User: The target is a bacterial polymer-forming cytoskeletal protein: MAEFKLDGRMKVKTLKENFKNSFGATLRVYKSITCKGAFADENATLASIRAEGTKGGELVVKGNIKVGNFENKIAELYGIGVQVANADNSALADNDITISAAGK

The starting binder is an antibody Fv: VH: QVQLVQSGAEVKKPGASVKVSCKASGYDFTRSVLHWVRQAPGQGLEWMGYIDLSDGEAKYNEKFKGKATMTSDTSASTAYMELSSLRSDDTAVYYCAREKGRRNNGLAYWGQGTTVTVSS VL: DIVMTQSPSTLSASVGDRVTITCKASQSIYNQLAWYQQKPGKAPKLLISDATKLQSGVPSRFSGSGSGTEFTLTISSLQPDDFATYFCQQNNPETSTFGQGTKLEIK

Co-folded model of the target and the binder:
């Protein structure tokens, strides 16, 4: 089962690349927890864009995590919004499928 | 249950201002975005912008910059939209609305609308 | 700005008919397209999100299709309750735009 680890030192760009390489799905990363407004700066670290009052830290991203649970975990840890889309980034994946399934 | 309750109808003269309120309940107000949408009589829906209630930052449709000001009061779970320098073509129903979640997937919850009439 | 072009502006149809309404985006919006129904004096009602996802409580005769720049709302067999105005909406993360609407009238 594909997986990778993230933490606050990881750049947004690296997070998106690791997500694509591990699962085939596209990860959209926003500065705001609401997933509105600008995408996060790809050259910024997760720590540098972390919302005030959140803990940050490590997360092991496993392919069997449901899309909705993954998106909520990132919001909880970093206070930023993410969305999982399909491989060609043409549609958002359903919250109730796994992130591995979203990439197929 | 999510509810958006708006302030009552307003009648104004040209040149005046109006402030429409939208009180939210049934969800975490500060993790949401609240949109404002207007509809002139017999016309379609116009997106006016949103306020991101997590950081207080507003994004306006360019057409309404300088006309509309969106603010919020987190302690009252209420968003506001102020319209300035009213003209007769600002006559419309003004809606607040929000999405179901964080998926940019449409406006699932709507206020009842606030009719603003601008007449001499 | 993303322009949403909706067609037709007015559609006359009979109970039992299959109707389609189209919406075109001036640039790709992925699947970030919603459809709404609005009846006179009422707020719009969300029918379909994510281009194809039917909302809870919306009859299965409604369906959405498309991605990227072209989208279609289909009502497979019109019922009397379906005569209303329909709007598409794009929800780009930074901005949003409604189509101009389609009034669906009884023939």
């Amino acid at each position: 089962m594909a997986e990778f680890k993230l933490d606050g030192r990881m750049k947004v760009k690296t997070l998106k690349e690791n997500f694509k390489n591990s699962f085939g799905a596209t990860l959209r990363v926003y500065k705001s927890i609401t997933c509105k407004g600008a995408f996060a700066d790809e050259n910024a670290t997760l720590a540098s864009i972390r919302a005030e009052g959140t803990k940050g830290g490590e997360l092991v991203v496993k392919g069997n995590i449901k899309v909705g649970n993954f998106e909520n975990k990132i919001a909880e840890l970093y206070g930023i919004g993410v969305q999982v889309a399909n491989a060609d980034n043409s549609a958002l994946a359903d919250n109730d499928i796994t992130i591995s399934a979203a990439g197929k | 249950q999510v509810q958006l309750v708006q302030s009552g109808a307003e009648v104004k003269k040209p040149g005046a201002s109006v402030k429409v309120s939208c009180k939210a309940s049934g969800y975490d107000f500060t993790r949401s975005v609240l949109h404002w949408v207007r509809q002139a009589p017999g016309q379609g829906l116009e997106w006016m912008g949103y306020i991101d209630l997590s950081d207080g930052e507003a994004k306006y449709n360019e057409k309404f910059k300088g006309k509309a000001t969106m603010t919020s009061d987190t302690s009252a779970s209420t968003a506001y939209m102020e319209l300035s320098s009213l003209r007769s073509d600002d006559t419309a129903v003004y809606y607040c609305a929000r999405e179901k979640g964080r998926r940019n997937n449409g406006l699932a919850y709507w206020g009842q609308g606030t009719t603003v009439t601008v007449s001499s | 700005d993303i322009v949403m072009t909706q067609s037709p502006s007015t559609l006359s149809a009979s109970v039992g008919d299959r109707v389609t309404i189209t919406c075109k985006a001036s640039q790709s919006i992925y699947n970030q397209l919603a459809w709404y129904q609005q009846k006179p004096g009422k707020a719009p009602k969300l029918l379909i999100s994510d281009a194809t996802k039917l909302q809870s409580g919306v009859p299965s005769r409604f369906s959405g299709s498309g991605s990227g720049t072209e989208f279609t709302l289909t009502i497979s067999s019109l019922q009397p309750d379906d005569f209303a105005t329909y709007f598409c909406q794009q929800n780009n993360p930074e901005t949003s735009t409604f189509g101009q609407g389609t009034k669906l009238e009884i023939k």

Where do they meet?

Model: The modelled site centres on the target loop from Ser32 to Gly37, with a helix carrying Glu71 and Asn72 and another loop around Ser90 to Asn95. HC and LC mark the binder's heavy and light chains, each numbered sequentially. All structures, and all verdicts on binding, are computed rather than measured. Each variant is compared with the parent, the best design so far.

User: Is HC R31L + R102T + R103W a favourable change?

Model: No, it is predicted to be very unfavourable. In the parent, HC Arg31 rests on target Ile33, HC Arg102 lies along Ile33 to Cys35 and hydrogen-bonds to Asn72, and HC Arg103 forms a salt bridge with target Glu71. The variant cannot be placed reliably, and no single replacement can be blamed.

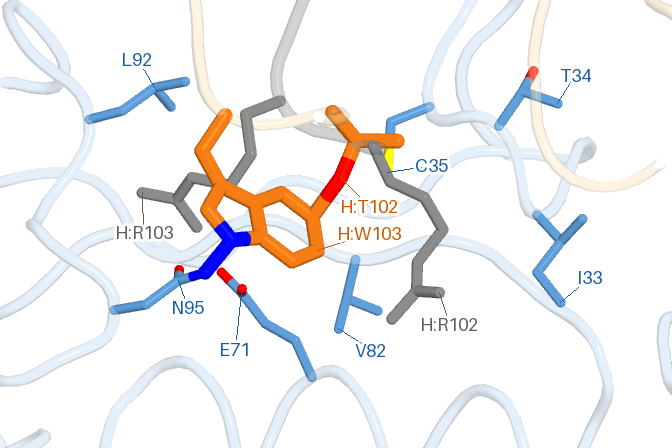
HC R102T and R103W near target Ile33, Cys35, Glu71 and Asn95, with old side chains gray, new ones orange and target residues blue. Here and below, any dashes link polar atoms that lie close in one sampled model; the text counts only contacts that most of the models share.

User: Weaker or stronger: the binder with HC S54G + LC Y30H + LC N91F?

Model: Much weaker, by prediction. The parent's HC Ser54 hydrogen-bonds to target Ser32, LC Tyr30 leans on target Ser90, and LC Asn91 grazes target Lys36. Glycine has no hydroxyl for that bond, but without a dependable model of the complex the cause stays open.

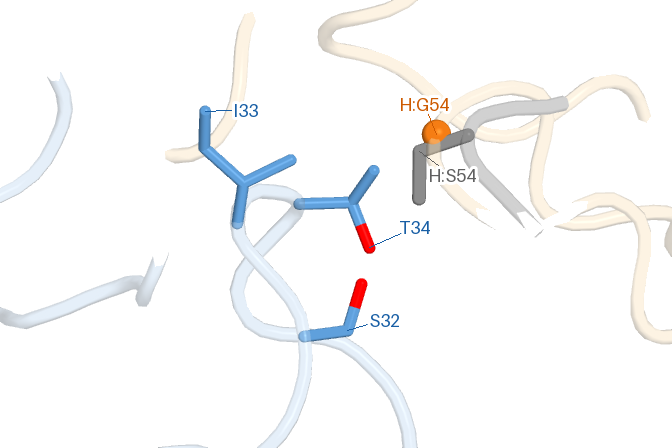
HC S54G beside target Ser32, Ile33 and Thr34.

User: Before I order LC N92T, does it hurt binding?

Model: No, it is predicted to help. LC Asn92 in CDR-L3 only brushes target Lys36, whereas the threonine hydrogen-bonds to it through its own backbone. The branched side chain may favour a suitable loop shape. This variant becomes the parent.

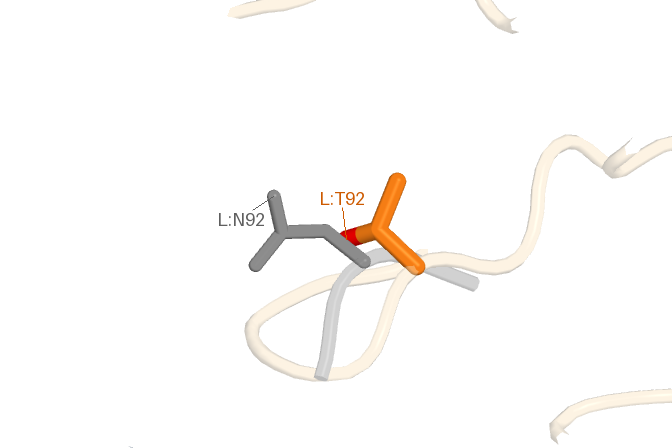
LC N92T in close-up.

User: Could you say whether HC D52T + R102L is favourable?

Model: It is computed to be strongly unfavourable. HC Asp52 hydrogen-bonds to target Ser32 and Thr34, and HC Arg102 to target Asn72. Threonine lacks the carboxylate and leucine's side chain cannot hydrogen-bond, which may matter, though the variant's position is too uncertain to show new contacts.

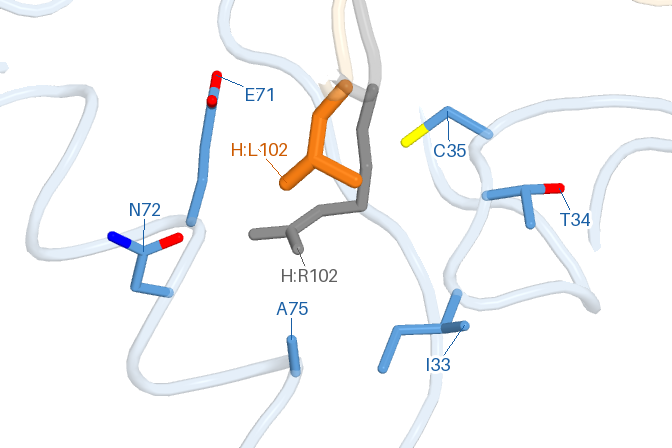
HC R102L with target Ile33, Thr34, Cys35 and Asn72.

User: Is the binder weaker or stronger with HC D52S + LC Y30F?

Model: Weaker, the prediction says. HC Ser52 hardly reaches target Thr34, both of the aspartate's hydrogen bonds go, and HC Ser54 loses its bond to target Ser32. LC Phe30 still sits against target Ser90, so the HC replacement is the likelier cause.

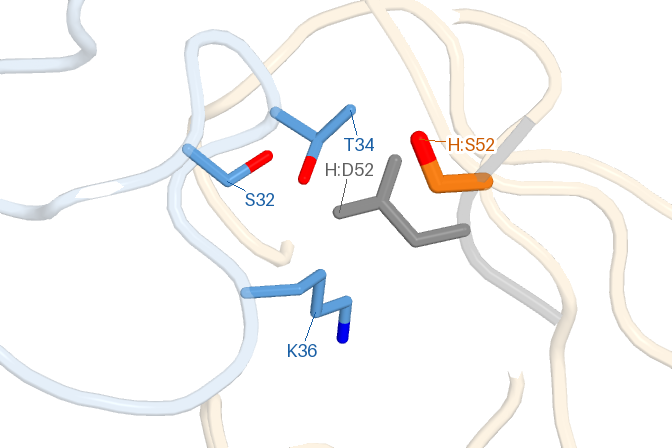
HC D52S near target Ser32, Thr34 and Lys36.

User: Does HC R103W + LC N31M + LC P93M hurt binding?

Model: Yes, predicted binding suffers badly. HC Trp103 still touches target Asn95 but gives up the arginine's salt bridge to Glu71 and hydrogen bonds to Ala93 and Asn95. LC Met31 keeps contact with target Ala91. LC Met93 adds target Phe39 but loses the proline's backbone bond to Gly37. Extra nonpolar surface apparently cannot repay those polar links.

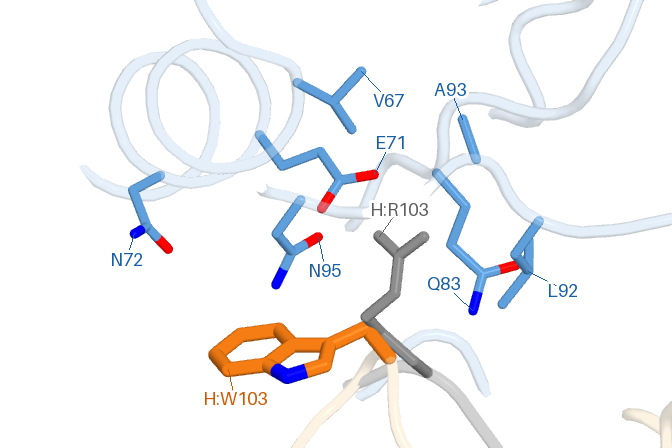
HC R103W among target Glu71, Leu92, Ala93 and Asn95.

User: Would HC V33Y + D52E + R103K be favourable?

Model: No, the predicted loss is large, and no trustworthy arrangement emerges. HC Val33 fits against target Thr34 and Lys36, where tyrosine may be too bulky. The other replacements keep their charges but alter reach and hydrogen-bond geometry. Any of the three could contribute.

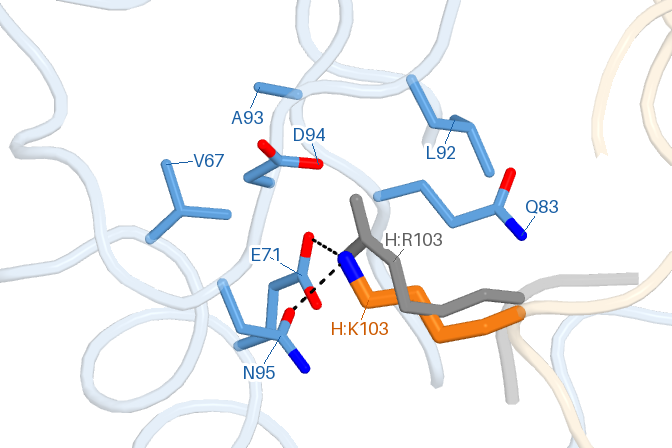
HC R103K with target Glu71, Leu92, Ala93 and Asn95.

User: Weaker or stronger with HC D52G alone?

Model: Far weaker in the prediction. Glycine loses the hold on target Ser32 and Thr34, and the bond from HC Ser54 to target Ser32 disappears again. This isolates the aspartate's value: it seems both to engage two target hydroxyls and to position its CDR-H2 neighbour.

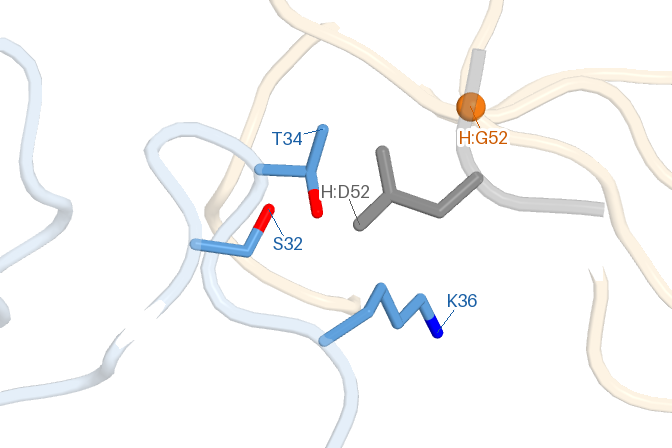
HC D52G beside target Ser32, Thr34 and Lys36.

User: Before LC Y30E + Q32L goes on the order sheet, does it harm binding?

Model: No, it is expected to help. LC Glu30 keeps the tyrosine's contact with target Ser90, adds Ala91 and forms a salt bridge with Arg28. LC position 32 trades a faint contact with target Arg28 for one with Leu92, and HC Arg103 gains packing against target Glu71. The new charge pair is a plausible reason, though it is not isolated. Both replacements join the parent.

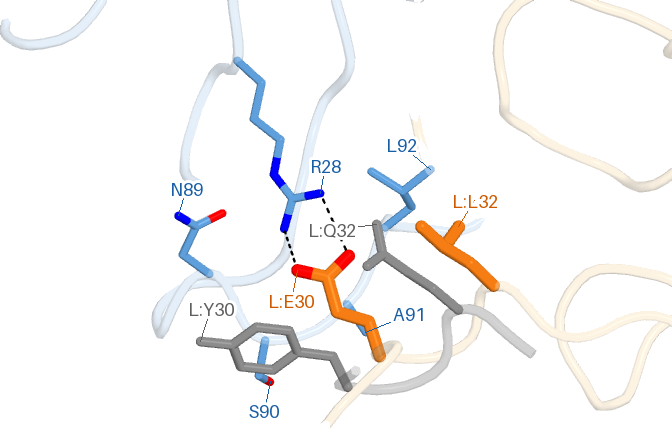
LC Y30E and Q32L near target Arg28, Ser90, Ala91 and Leu92.

User: Is HC S54L a favourable replacement?

Model: No, it is modelled as unfavourable. Leucine loses the hydrogen bond to target Ser32 and finds no lasting contact. HC Asp52 also lets go of target Thr34, and LC Thr92 loses its bond to target Lys36, suggesting that bulk here disturbs how the loop is seated.

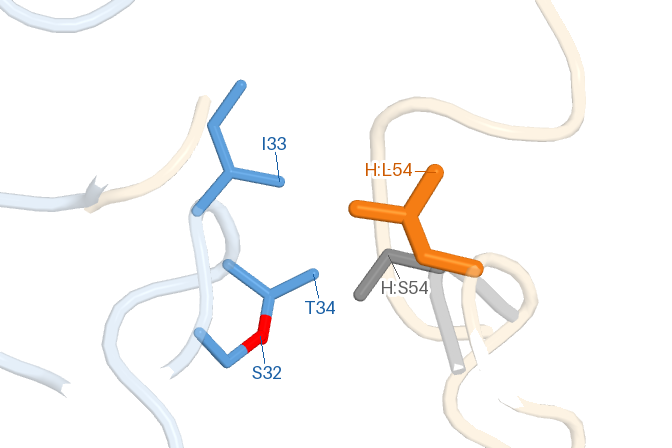
HC S54L with target Ser32, Ile33 and Thr34.

User: Weaker or stronger: HC N104L + LC N91D + LC P93W?

Model: Much weaker, as computed. LC Asn91, which hydrogen-bonds to target Lys36 in this parent, gives way to an aspartate that forms a salt bridge. But LC Trp93 only skims target Tyr30 and Gly37, losing the proline's packing and backbone bond, and LC Thr92 loses its bond too. HC position 104 goes from marginal contacts to no steady ones. The tryptophan may crowd CDR-L3 out of place.

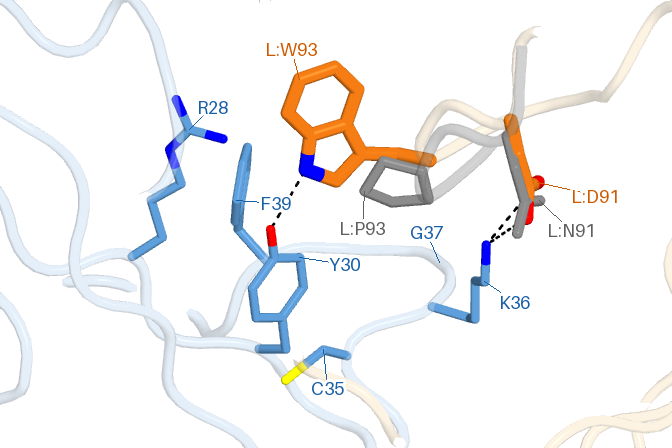
LC P93W and N91D near target Tyr30, Lys36, Gly37 and Phe39.

User: Would HC S54V + N104D hurt binding?

Model: Yes, binding is predicted to suffer. HC Val54 exchanges the bond to target Ser32 for packing against Ile33, while HC Asp104 loses the asparagine's light contacts. Also gone are HC Arg102's packing against target Ile33, LC Lys53's salt bridge to target Asp94 and LC Thr92's bond to target Lys36. The new contact seems a poor trade.

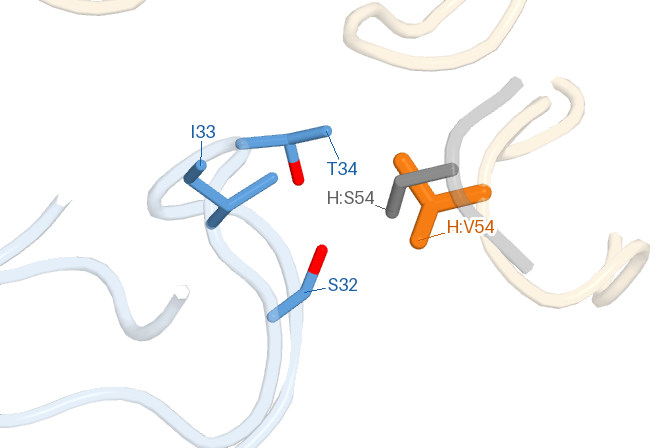
HC S54V beside target Ser32, Ile33 and Thr34.

User: Is HC L53P + LC P93H + LC E94L favourable?

Model: Yes, the prediction is favourable. LC His93 keeps the proline's contact with target Tyr30 and backbone bond to Gly37, then adds packing against Phe39 and another hydrogen bond to the Gly37 backbone. LC Leu94 settles on target Gly37, which the glutamate only grazed in the parent. HC position 53 makes no steady contact either way, while HC Arg102 gains a bond to the target Ile33 backbone and HC Arg103 loses its packing against target Glu71. Histidine's polar ring may suit this mix of aromatics and exposed backbone, but the three share the credit and all carry forward.

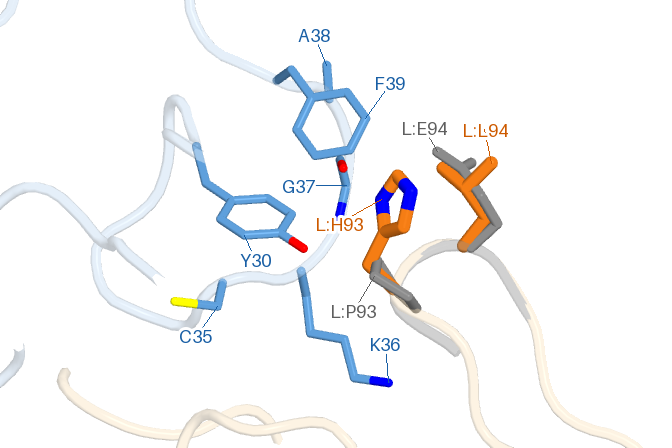
LC P93H and E94L with target Tyr30, Gly37, Ala38 and Phe39.

User: Is binding weaker or stronger with HC E99S + R102E?

Model: Predicted binding is far weaker. Serine cannot make HC Glu99's salt bridge to target Lys36, and glutamate reverses the charge of HC Arg102, which links the target's central loop to Asn72 and Gln83. Either could be costly, but the complex is too uncertain to tell.

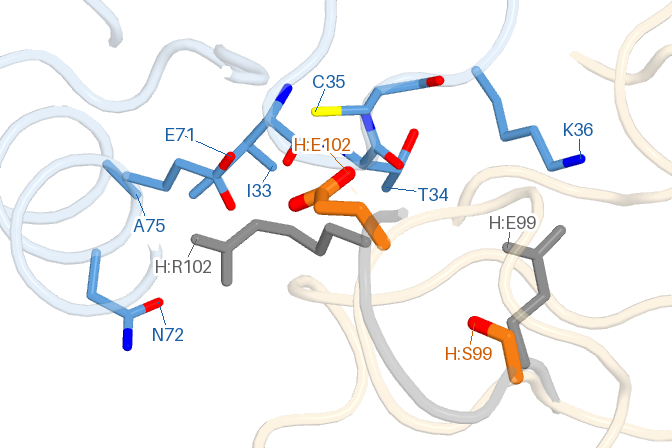
HC R102E and E99S, laid onto the parent's pose, near target Ile33, Lys36, Glu71 and Asn72.

User: Before I order HC N104G + LC E30L + LC L94Q, does it hurt?

Model: Yes, modelled binding drops. LC Leu30 still meets target Ser90 but loses Ala91 and the Arg28 salt bridge, consistent with that charge pair being useful. HC Gly104 merely brushes target Lys36, dropping the asparagine's bond to Gln83 in this parent, and LC Gln94 loosens the contact with target Gly37. These losses cannot be separated.

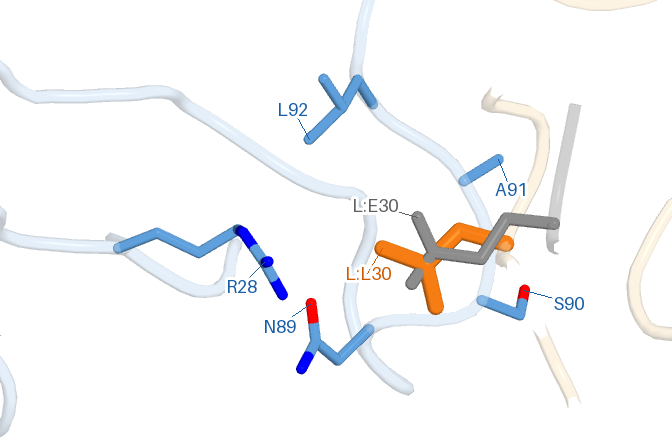
LC E30L near target Arg28, Ser90 and Ala91.

User: Which design is best overall?

Model: The one with HC L53P and LC Y30E + Q32L + N92T + P93H + E94L. It is predicted to be far better than the start, with a confidently modelled interface: VH: QVQLVQSGAEVKKPGASVKVSCKASGYDFTRSVLHWVRQAPGQGLEWMGYIDPSDGEAKYNEKFKGKATMTSDTSASTAYMELSSLRSDDTAVYYCAREKGRRNNGLAYWGQGTTVTVSS VL: DIVMTQSPSTLSASVGDRVTITCKASQSIENLLAWYQQKPGKAPKLLISDATKLQSGVPSRFSGSGSGTEFTLTISSLQPDDFATYFCQQNTHLTSTFGQGTKLEIK

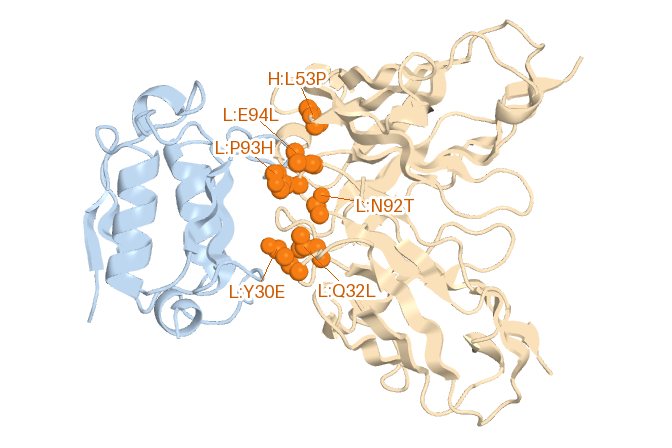
The whole final complex, with the target pale blue, the binder pale orange and side chains that differ from the start as orange spheres.

User: What does this target want from a binder?

Model: The predictions favour a close polar fit around the target's Ser32 to Gly37 loop. The clearest evidence supports aspartate at HC 52 and serine at HC 54 facing the target hydroxyls, and threonine at LC 92 beside target Lys36.

Evidence from combined replacements favours keeping HC Glu99 for that lysine, a compact HC Val33, and HC Arg102 and Arg103 reaching target Asn72 and Glu71. It also favours an acid at LC 30 opposite target Arg28, histidine at LC 93 against target Tyr30 and Phe39, and leucine at LC 94 on target Gly37.

The predictions argue against shortening HC Asp52, putting hydrophobic bulk at HC 54, replacing the CDR-H3 arginines, or choosing an LC 93 side chain that costs the backbone bond to target Gly37.